Student: The target is a fibronectin type-III domain-containing protein from Ciona intestinalis, possibly just one domain of it, and the binder is a 93-residue minibinder.

Target: MSVVSSYSSSTNNPNIVCPMLINELPSVTDVRSNSIVFNVSDIMTSQPNHCVSSTSVYSFLYKQTNSNYIEQSTTLFSFTATLIGLNPNVNYEVKFTIHCFYADSSSQVMSLPVYITTKCK

Starting design: DDEEDEEEEILITIVKVGKKIKGLVDKEVKEIVKENPNISEKEFGKLIKKRIKKIVEKEVKKLGNEKVRKKIKKKAQDQVFLAKKFFRYLKQQ

Co-folded model of the target and the binder:
């Protein structure tokens, strides 16, 4: 039931690509005061082969409690990616999303959230 | 811990150069497949490793910060896997 809610608002519009919610989390490899390092290799290795092209958009969606999501794009240059510009000693909710573009097709996947508190300075 | 010591400017530079390297690698994959339509994945892997090394060295040579150069070289190791994955897609078409 809850998985259906992530798709339902988009499925009635033929021109809108609804993100596919995946049961994967970005792996946290380091937590700092102003940044968090993730490994997204598990998410990336499961994607269709064309989605690793440079035309695809890879982003973190992150927020504090009672805030709107902020998007920070990154690159599929490496399986490790760093979310930067964070405040110290703050609990963030973080998702990883891939908007796959190649030729005339597009699709989007979105991870489950992880909750990480940045270190004090 | 390299990430703990880095200024935000350095991290932004790594992302910017990484995007360029990724684009150049993708172009190289397309060119190899076009010029060698019957290339095996094994032969492709050997070739793309050499091409990625050249691309990375050329792009990092432009940078003045050796710490940034080393980080980009280390991160670029993942490009071999990603290039093979993109190669598989192109061969299916």
């Amino acid at each position: 039931m809850s998985v259906v809610s992530s798709y339902s608002s988009s499925t009635n519009n033929p021109n809108i690509v609804c993100p596919m919610l995946i049961n994967e989390l970005p792996s946290v490899t380091d937590v700092r005061s102003n940044s968090i390092v993730f490994n997204v290799s598990d998410i990336m290795t499961s994607q269709p082969n064309h989605c690793v092209s440079s035309t695809s958009v890879y982003s973190f969606l992150y927020k504090q409690t009672n805030s709107n999501y902020i998007e920070q794009s990154t690159t599929l240059f490496s399986f490790t990616a760093t979310l930067i510009g964070l405040n110290p000693n703050v609990n963030y909710e973080v998702k990883f999303t891939i908007h796959c573009f190649y030729a005339d097709s597009s699709s989007q996947v979105m991870s489950l959230p992880v909750y990480i508190t940045t270190k004090c300075k | 811990d390299d990430e703990e010591d880095e200024e935000e400017e350095i991290l932004i530079t790594i992302v910017k150069v990484g995007k360029k390297i990724k684009g150049l690698v993708d172009k190289e994959v397309k060119e190899i497949v076009k010029e060698n339509p019957n290339i095996s994945e094994k032969e492709f892997g050997k070739l793309i490793k050499k091409r990625i090394k050249k691309i990375v060295e050329k792009e990092v040579k432009k940078l003045g910060n050796e710490k940034v150069r080393k980080k980009i070289k280390k991160k670029a190791q993942d490009q071999v896997f990603l290039a093979k994955k993109f190669f598989r897609y192109l061969k299916q078409q």

How does this design sit?

Tutor: Mainly on its first and third helices. Binder I21, I72, K75, A76 and Q79 gather around the target's F77, while F81 and L82 lie against target F79. Further along helix 3, K85, F86 and Y89 meet the target around N49, S53 and Y102, and the binder's acidic N-terminus lies near target D30 and R32. All the structures here, and the effect of every change, come from computation rather than measurement.

Student: With that as the baseline, what does E3N/E4R/F86L do?

Tutor: It gives a poorer predicted binder. Position 3 loses its salt bridge and backbone hydrogen bond to target R32, and the smaller L86 keeps target S53 but no longer reaches Y102. R4 finds a hydrogen bond to target N34, but replacing two acids near an arginine may be costly.

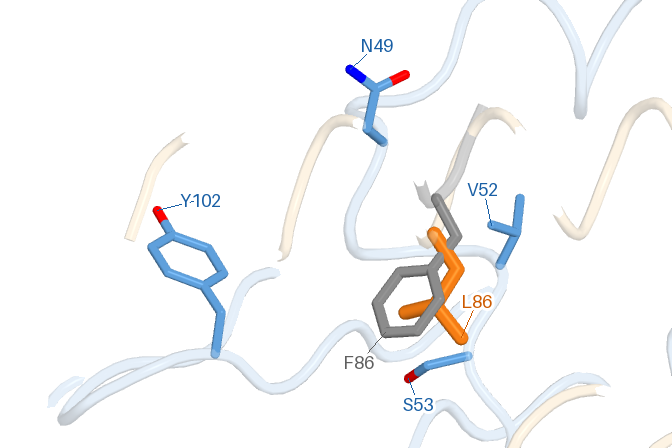
F86L is shown with target N49, V52, S53 and Y102, with the old side chain gray, the new one orange and target residues blue. Each close-up shows one of several predicted models, with close polar atoms joined by dashes; a bond that most other predictions lack is treated as absent in the text.

Student: What about L82Y/F86R/Q92T?

Tutor: The calculation disfavors it. Y82 retains leucine's contacts and adds a hydrogen bond to the backbone of target S78. R86 trades packing against target S53 and Y102 for a bond to S54, and position 92 loses its faint touch on target N49. Binder K22 also lets go of target V52 and S54, so the new bonds may not repay the losses.

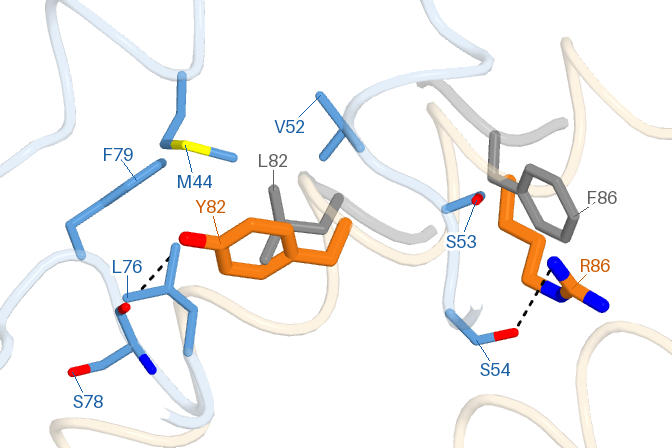
L82Y and F86R are shown with target V52, S53, S54, L76, S78 and F79.

Student: And D26Q/I72L/K75H?

Tutor: That is a far poorer predicted binder, with no reliable placement on the target. In the baseline, D26 hydrogen-bonds to target S54, I72 and K75 lie against target F77, and K75 bonds to target T80. Histidine lacks lysine's reach, but any of the three changes could be responsible.

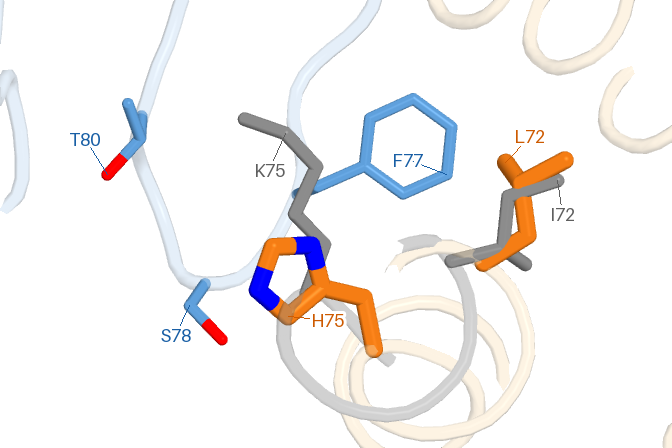
K75H and I72L are shown with target F77, S78 and T80.

Student: How does K85Y fare?

Tutor: It is expected to hurt badly, and the binding arrangement becomes uncertain. K85 hydrogen-bonds to target N49 and the backbone of T45 and Q47, while packing against N49 and V52. A flexible chain with an amine tip can serve several acceptors at once, which a rigid tyrosine ring probably cannot.

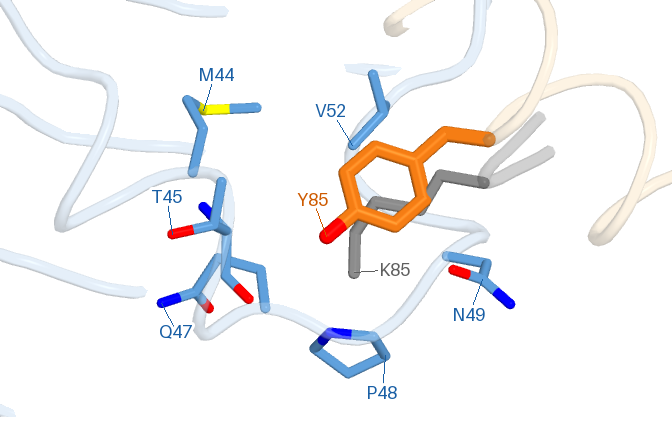
K85Y is shown with target T45, Q47, N49 and V52.

Student: What happens with K22E/Q79I?

Tutor: It is strongly disfavored, leaving no trustworthy model of the complex. K22 donates a hydrogen bond to the backbone of target V52, and Q79 bonds to the backbone of target L76 and F77. Glutamate reverses the first residue's charge and isoleucine removes the second's polar tip. Either could matter.

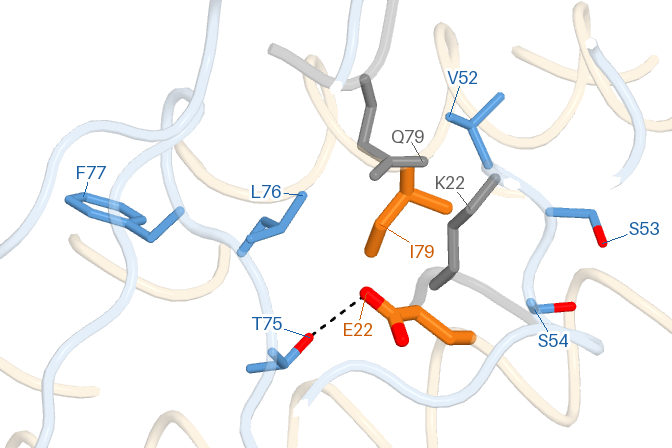
K22E and Q79I are shown with target V52, S54, L76 and F77.

Student: And G18Y/I72L?

Tutor: This is a much poorer predicted binder, again without a dependable placement. G18 only grazes target T75 and F77, and may leave too little room for a ring. But I72L, which reshapes a contact with target F77, also appears in the earlier design with K75H, so it is a suspect too.

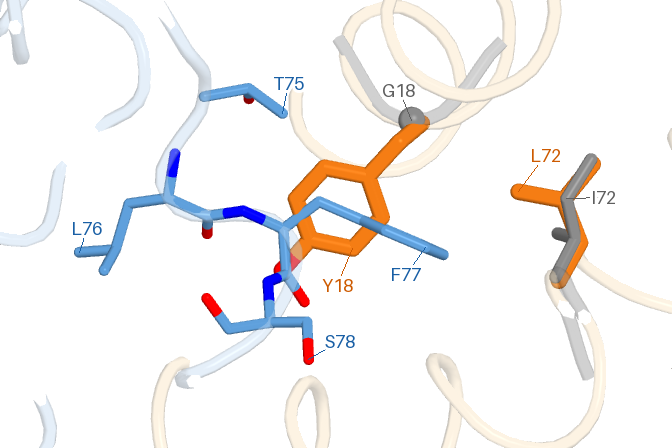
G18Y and I72L, laid onto the earlier design's pose, are shown with target T75, L76, F77 and S78.

Student: What does V15Q do?

Tutor: It is expected to help, and it joins the baseline. Valine just brushes target T75, while the longer glutamine brushes both T74 and T75. A polar amide plausibly suits these threonines, though such light contacts hardly explain the gain. Elsewhere, binder D5 gains a salt bridge to target K121, and binder K75 a bond to the backbone of target T80.

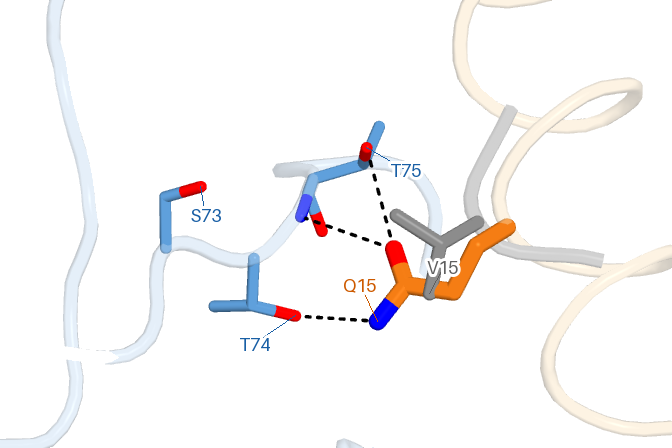
V15Q is shown with target S73, T74 and T75.

Student: What about E4D/E7F/I52L?

Tutor: The calculation favors it, so all three carry forward. Where E4 hardly meets target R32, the shorter D4 forms a salt bridge with it and hydrogen-bonds to target S33 and N34. Position 7, previously without a steady contact, now lays a ring against target R32 and V37. Binder D5 and E8 also gain bonds to target N34. Position 52, in helix 2, stays clear of the target. The N-terminal end seems better seated, though the credit belongs to the set.

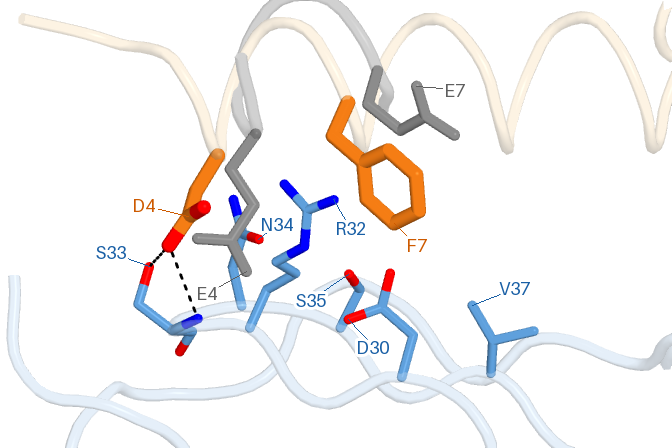
E4D and E7F are shown with target R32, S33, N34 and V37.

Student: How does E8N/F86W compare?

Tutor: It is a poorer predicted binder. N8 hydrogen-bonds to target N34 and S35, but gives up glutamate's packing against N34 and I84 and its bond to the G85 backbone. W86 extends from target S53 to H50 and Y102, yet the wider contact does not bring a net gain. The reach lost at position 8 is one possible cause.

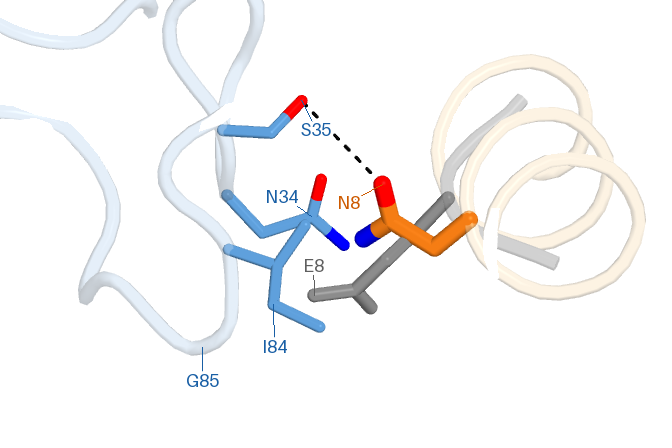
E8N is shown with target N34, S35, I84 and G85.

Student: And D4N/K75R/R88M?

Tutor: That is expected to hurt. N4 keeps only a hydrogen bond to target S33, losing the salt bridge to R32. R75 still lies against target F77 and S78, but packs against T80 instead of bonding to it. Position 88 merely skims target N49 either way.

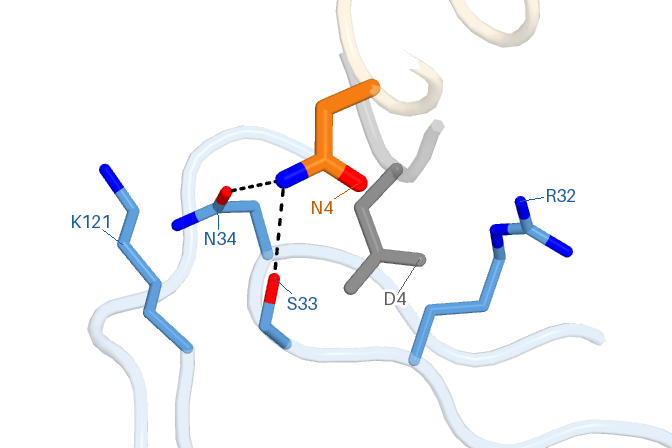
D4N is shown with target R32, S33, N34 and K121.

Student: What about D4N alone?

Tutor: It too is disfavored, so this change suffices to set the design back. Asparagine is about aspartate's size but uncharged, and the salt bridge to target R32 again disappears. Binder D5 and E8 lose their bonds to target N34, and F7 loses target V37. The charge at position 4 appears to hold the neighboring contacts in place.

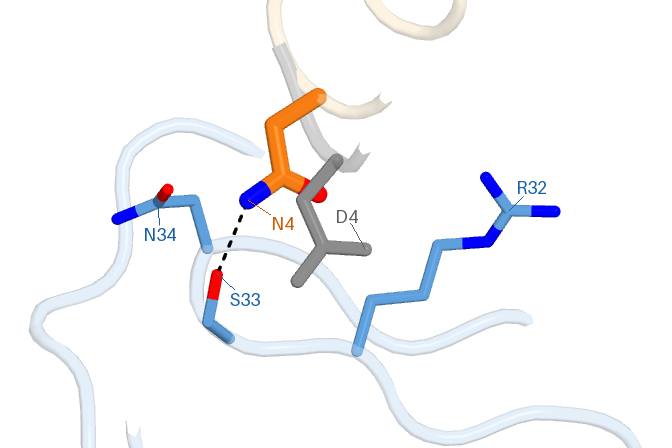
D4N is shown with target R32, S33 and N34.

Student: What does D1S/D78E/Q79R do?

Tutor: The prediction is essentially unchanged, and the baseline stays. S1 makes only glancing contact with target S33 and K121. E78 keeps aspartate's packing against target S78 and F79 and its bond to the F79 backbone. R79, like glutamine, bonds to the backbone of target L76 and F77. Preserving these interactions may be why the changes are tolerated.

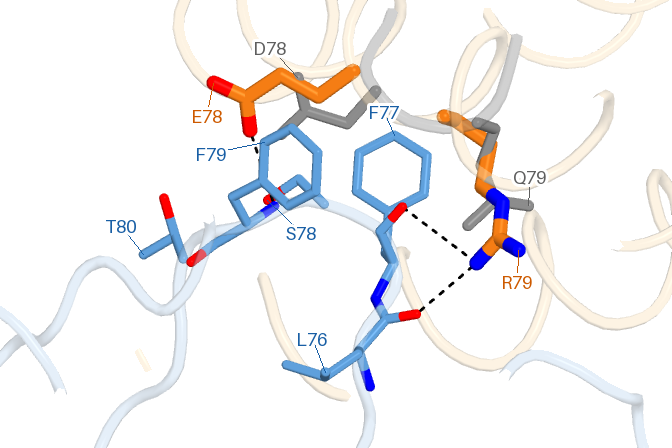
D78E and Q79R are shown with target L76, F77, S78, F79 and T80.

Student: And E8G/D26K/R88S?

Tutor: The calculation strongly disfavors it, and the binder shifts on the target. G8 loses glutamate's contacts with target N34, I84 and G85, and glycine also tends to weaken helices. K26 touches target S54 without aspartate's hydrogen bonds, while S88 rests against target N49. Binder D4 loses its salt bridge to target R32, so the design seems to loosen in two separate places.

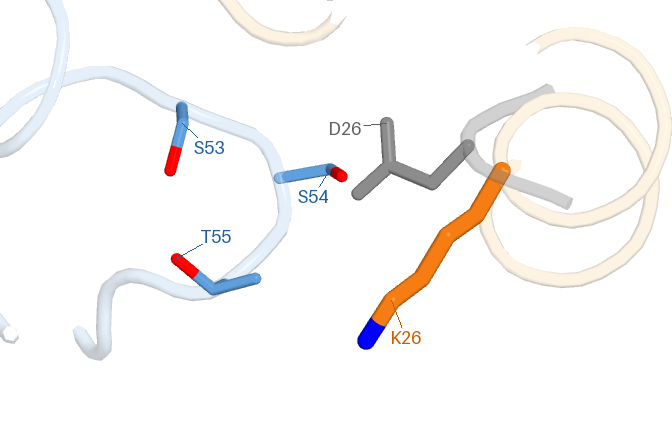
D26K is shown with target S53, S54 and T55.

Student: How about L82F/F86Q?

Tutor: This is a better predicted binder and becomes the baseline. F82 keeps target V52, L76 and F79 and adds S78, plausibly filling this mostly hydrophobic patch more fully. Q86 stays against target S53 and hydrogen-bonds to both the side chain and backbone of S54, a natural match between amide and serine. The earlier Y82 and R86 make similar contacts in a disfavored design, so exact fit may matter, and neither change can be credited alone.

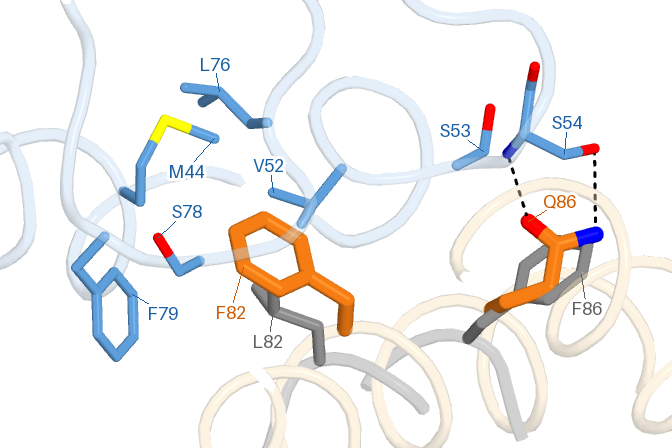
L82F and F86Q are shown with target V52, S53, S54, L76, S78 and F79.

Student: What does Q79E do?

Tutor: It is expected to hurt. E79 still lies against target F77, but its hydrogen bond moves from the backbone of F77 to that of S78, and binder D78 loses its bond to the target's F79 backbone. Glutamine and arginine can donate hydrogen bonds to backbone carbonyls, whereas glutamate and isoleucine side chains cannot. A need for a donor would fit all four.

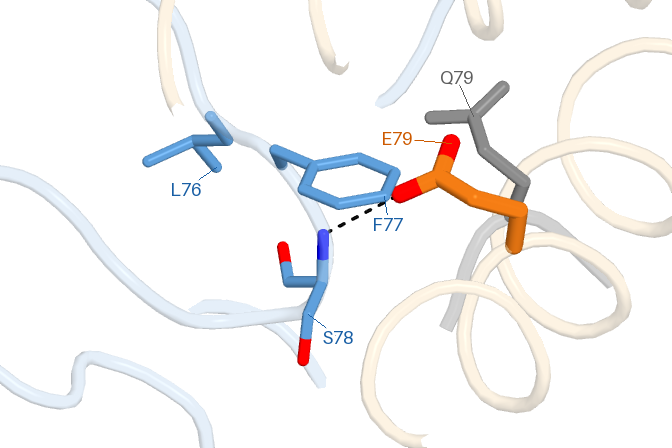
Q79E is shown with target L76, F77 and S78.

Student: And D78E alone?

Tutor: It makes no appreciable predicted difference, so D78 stays. Both acids pack against target S78 and F79 and bond to the F79 backbone. This site apparently has room for either length.

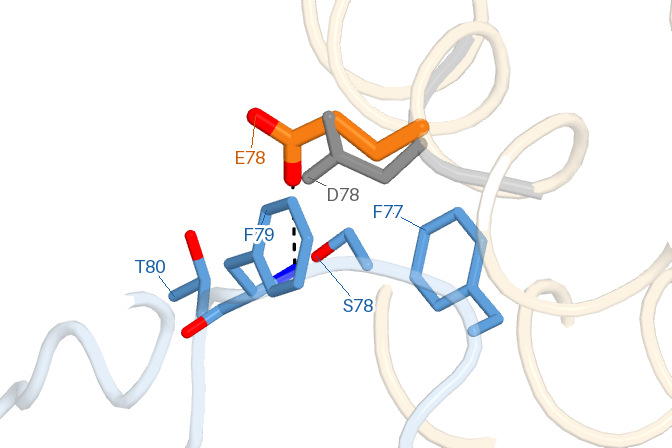
D78E is shown with target F77, S78, F79 and T80.

Student: What about K22A/R88I/Y89H?

Tutor: That is a poorer predicted binder. A22 still touches target F77, and I88 still touches target N49. H89 keeps target N49 and H50 but exchanges S53 for Y102. Meanwhile, binder F82 loses target L76, and Q86 loses target S53 and the S54 backbone bond. The smaller side chains may support these neighbors less well.

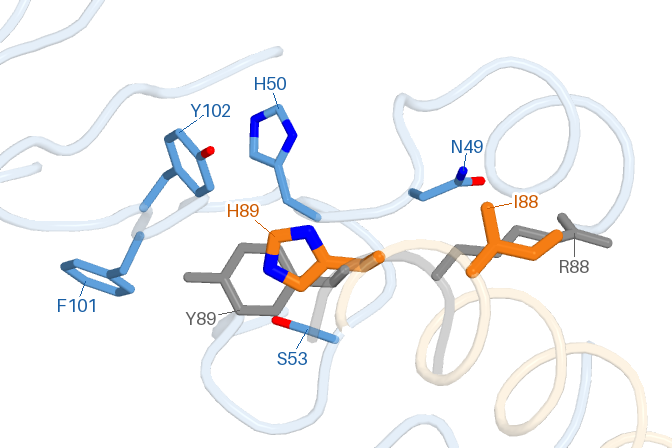
Y89H and R88I are shown with target N49, H50, S53, F101 and Y102.

Student: Which design is best overall?

Tutor: The one carrying E4D/E7F/V15Q/I52L/L82F/F86Q. It is a far better predicted binder than the start, with a confidently modelled interface. In it, Q15 hydrogen-bonds to target T74 and the T75 backbone.

Final design: DDEDDEFEEILITIQKVGKKIKGLVDKEVKEIVKENPNISEKEFGKLIKKRLKKIVEKEVKKLGNEKVRKKIKKKAQDQVFFAKKQFRYLKQQ

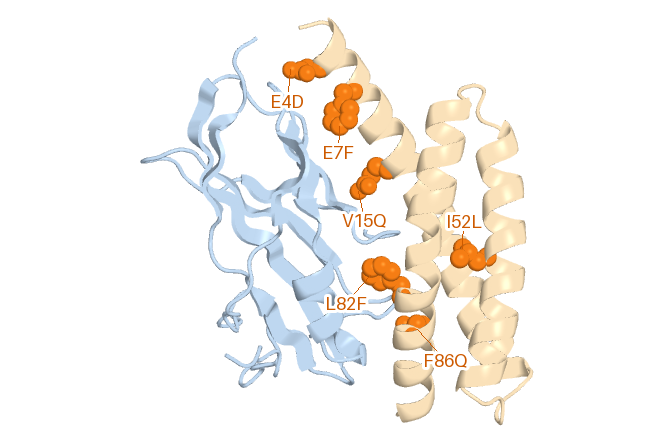
The final complex is shown with the target pale blue, the binder pale orange and the side chains that differ from the start as orange spheres.

Student: So what does this target want from a binder?

Tutor: The predictions favor hydrophobic packing around target F77 and F79, flanked by well-placed polar groups. In the best design, binder I14, K22, I72, K75, A76 and Q79 surround F77, while F81 and F82 cover F79. Single changes support aspartate at binder position 4 facing target R32, glutamine at 15, a hydrogen-bond donor at 79 and lysine at 85 beside target N49. Position 78 accepts either acid. Phenylalanines at 7 and 82 and glutamine at 86 are favored as parts of combinations.

The calculations argue against neutralizing D4, putting an acid at 79 or placing tyrosine at 85. Less certainly, because these changes come in groups, they discourage shortening E8, enlarging G18, reversing the charge at 22, and replacing D26, I72 or K75.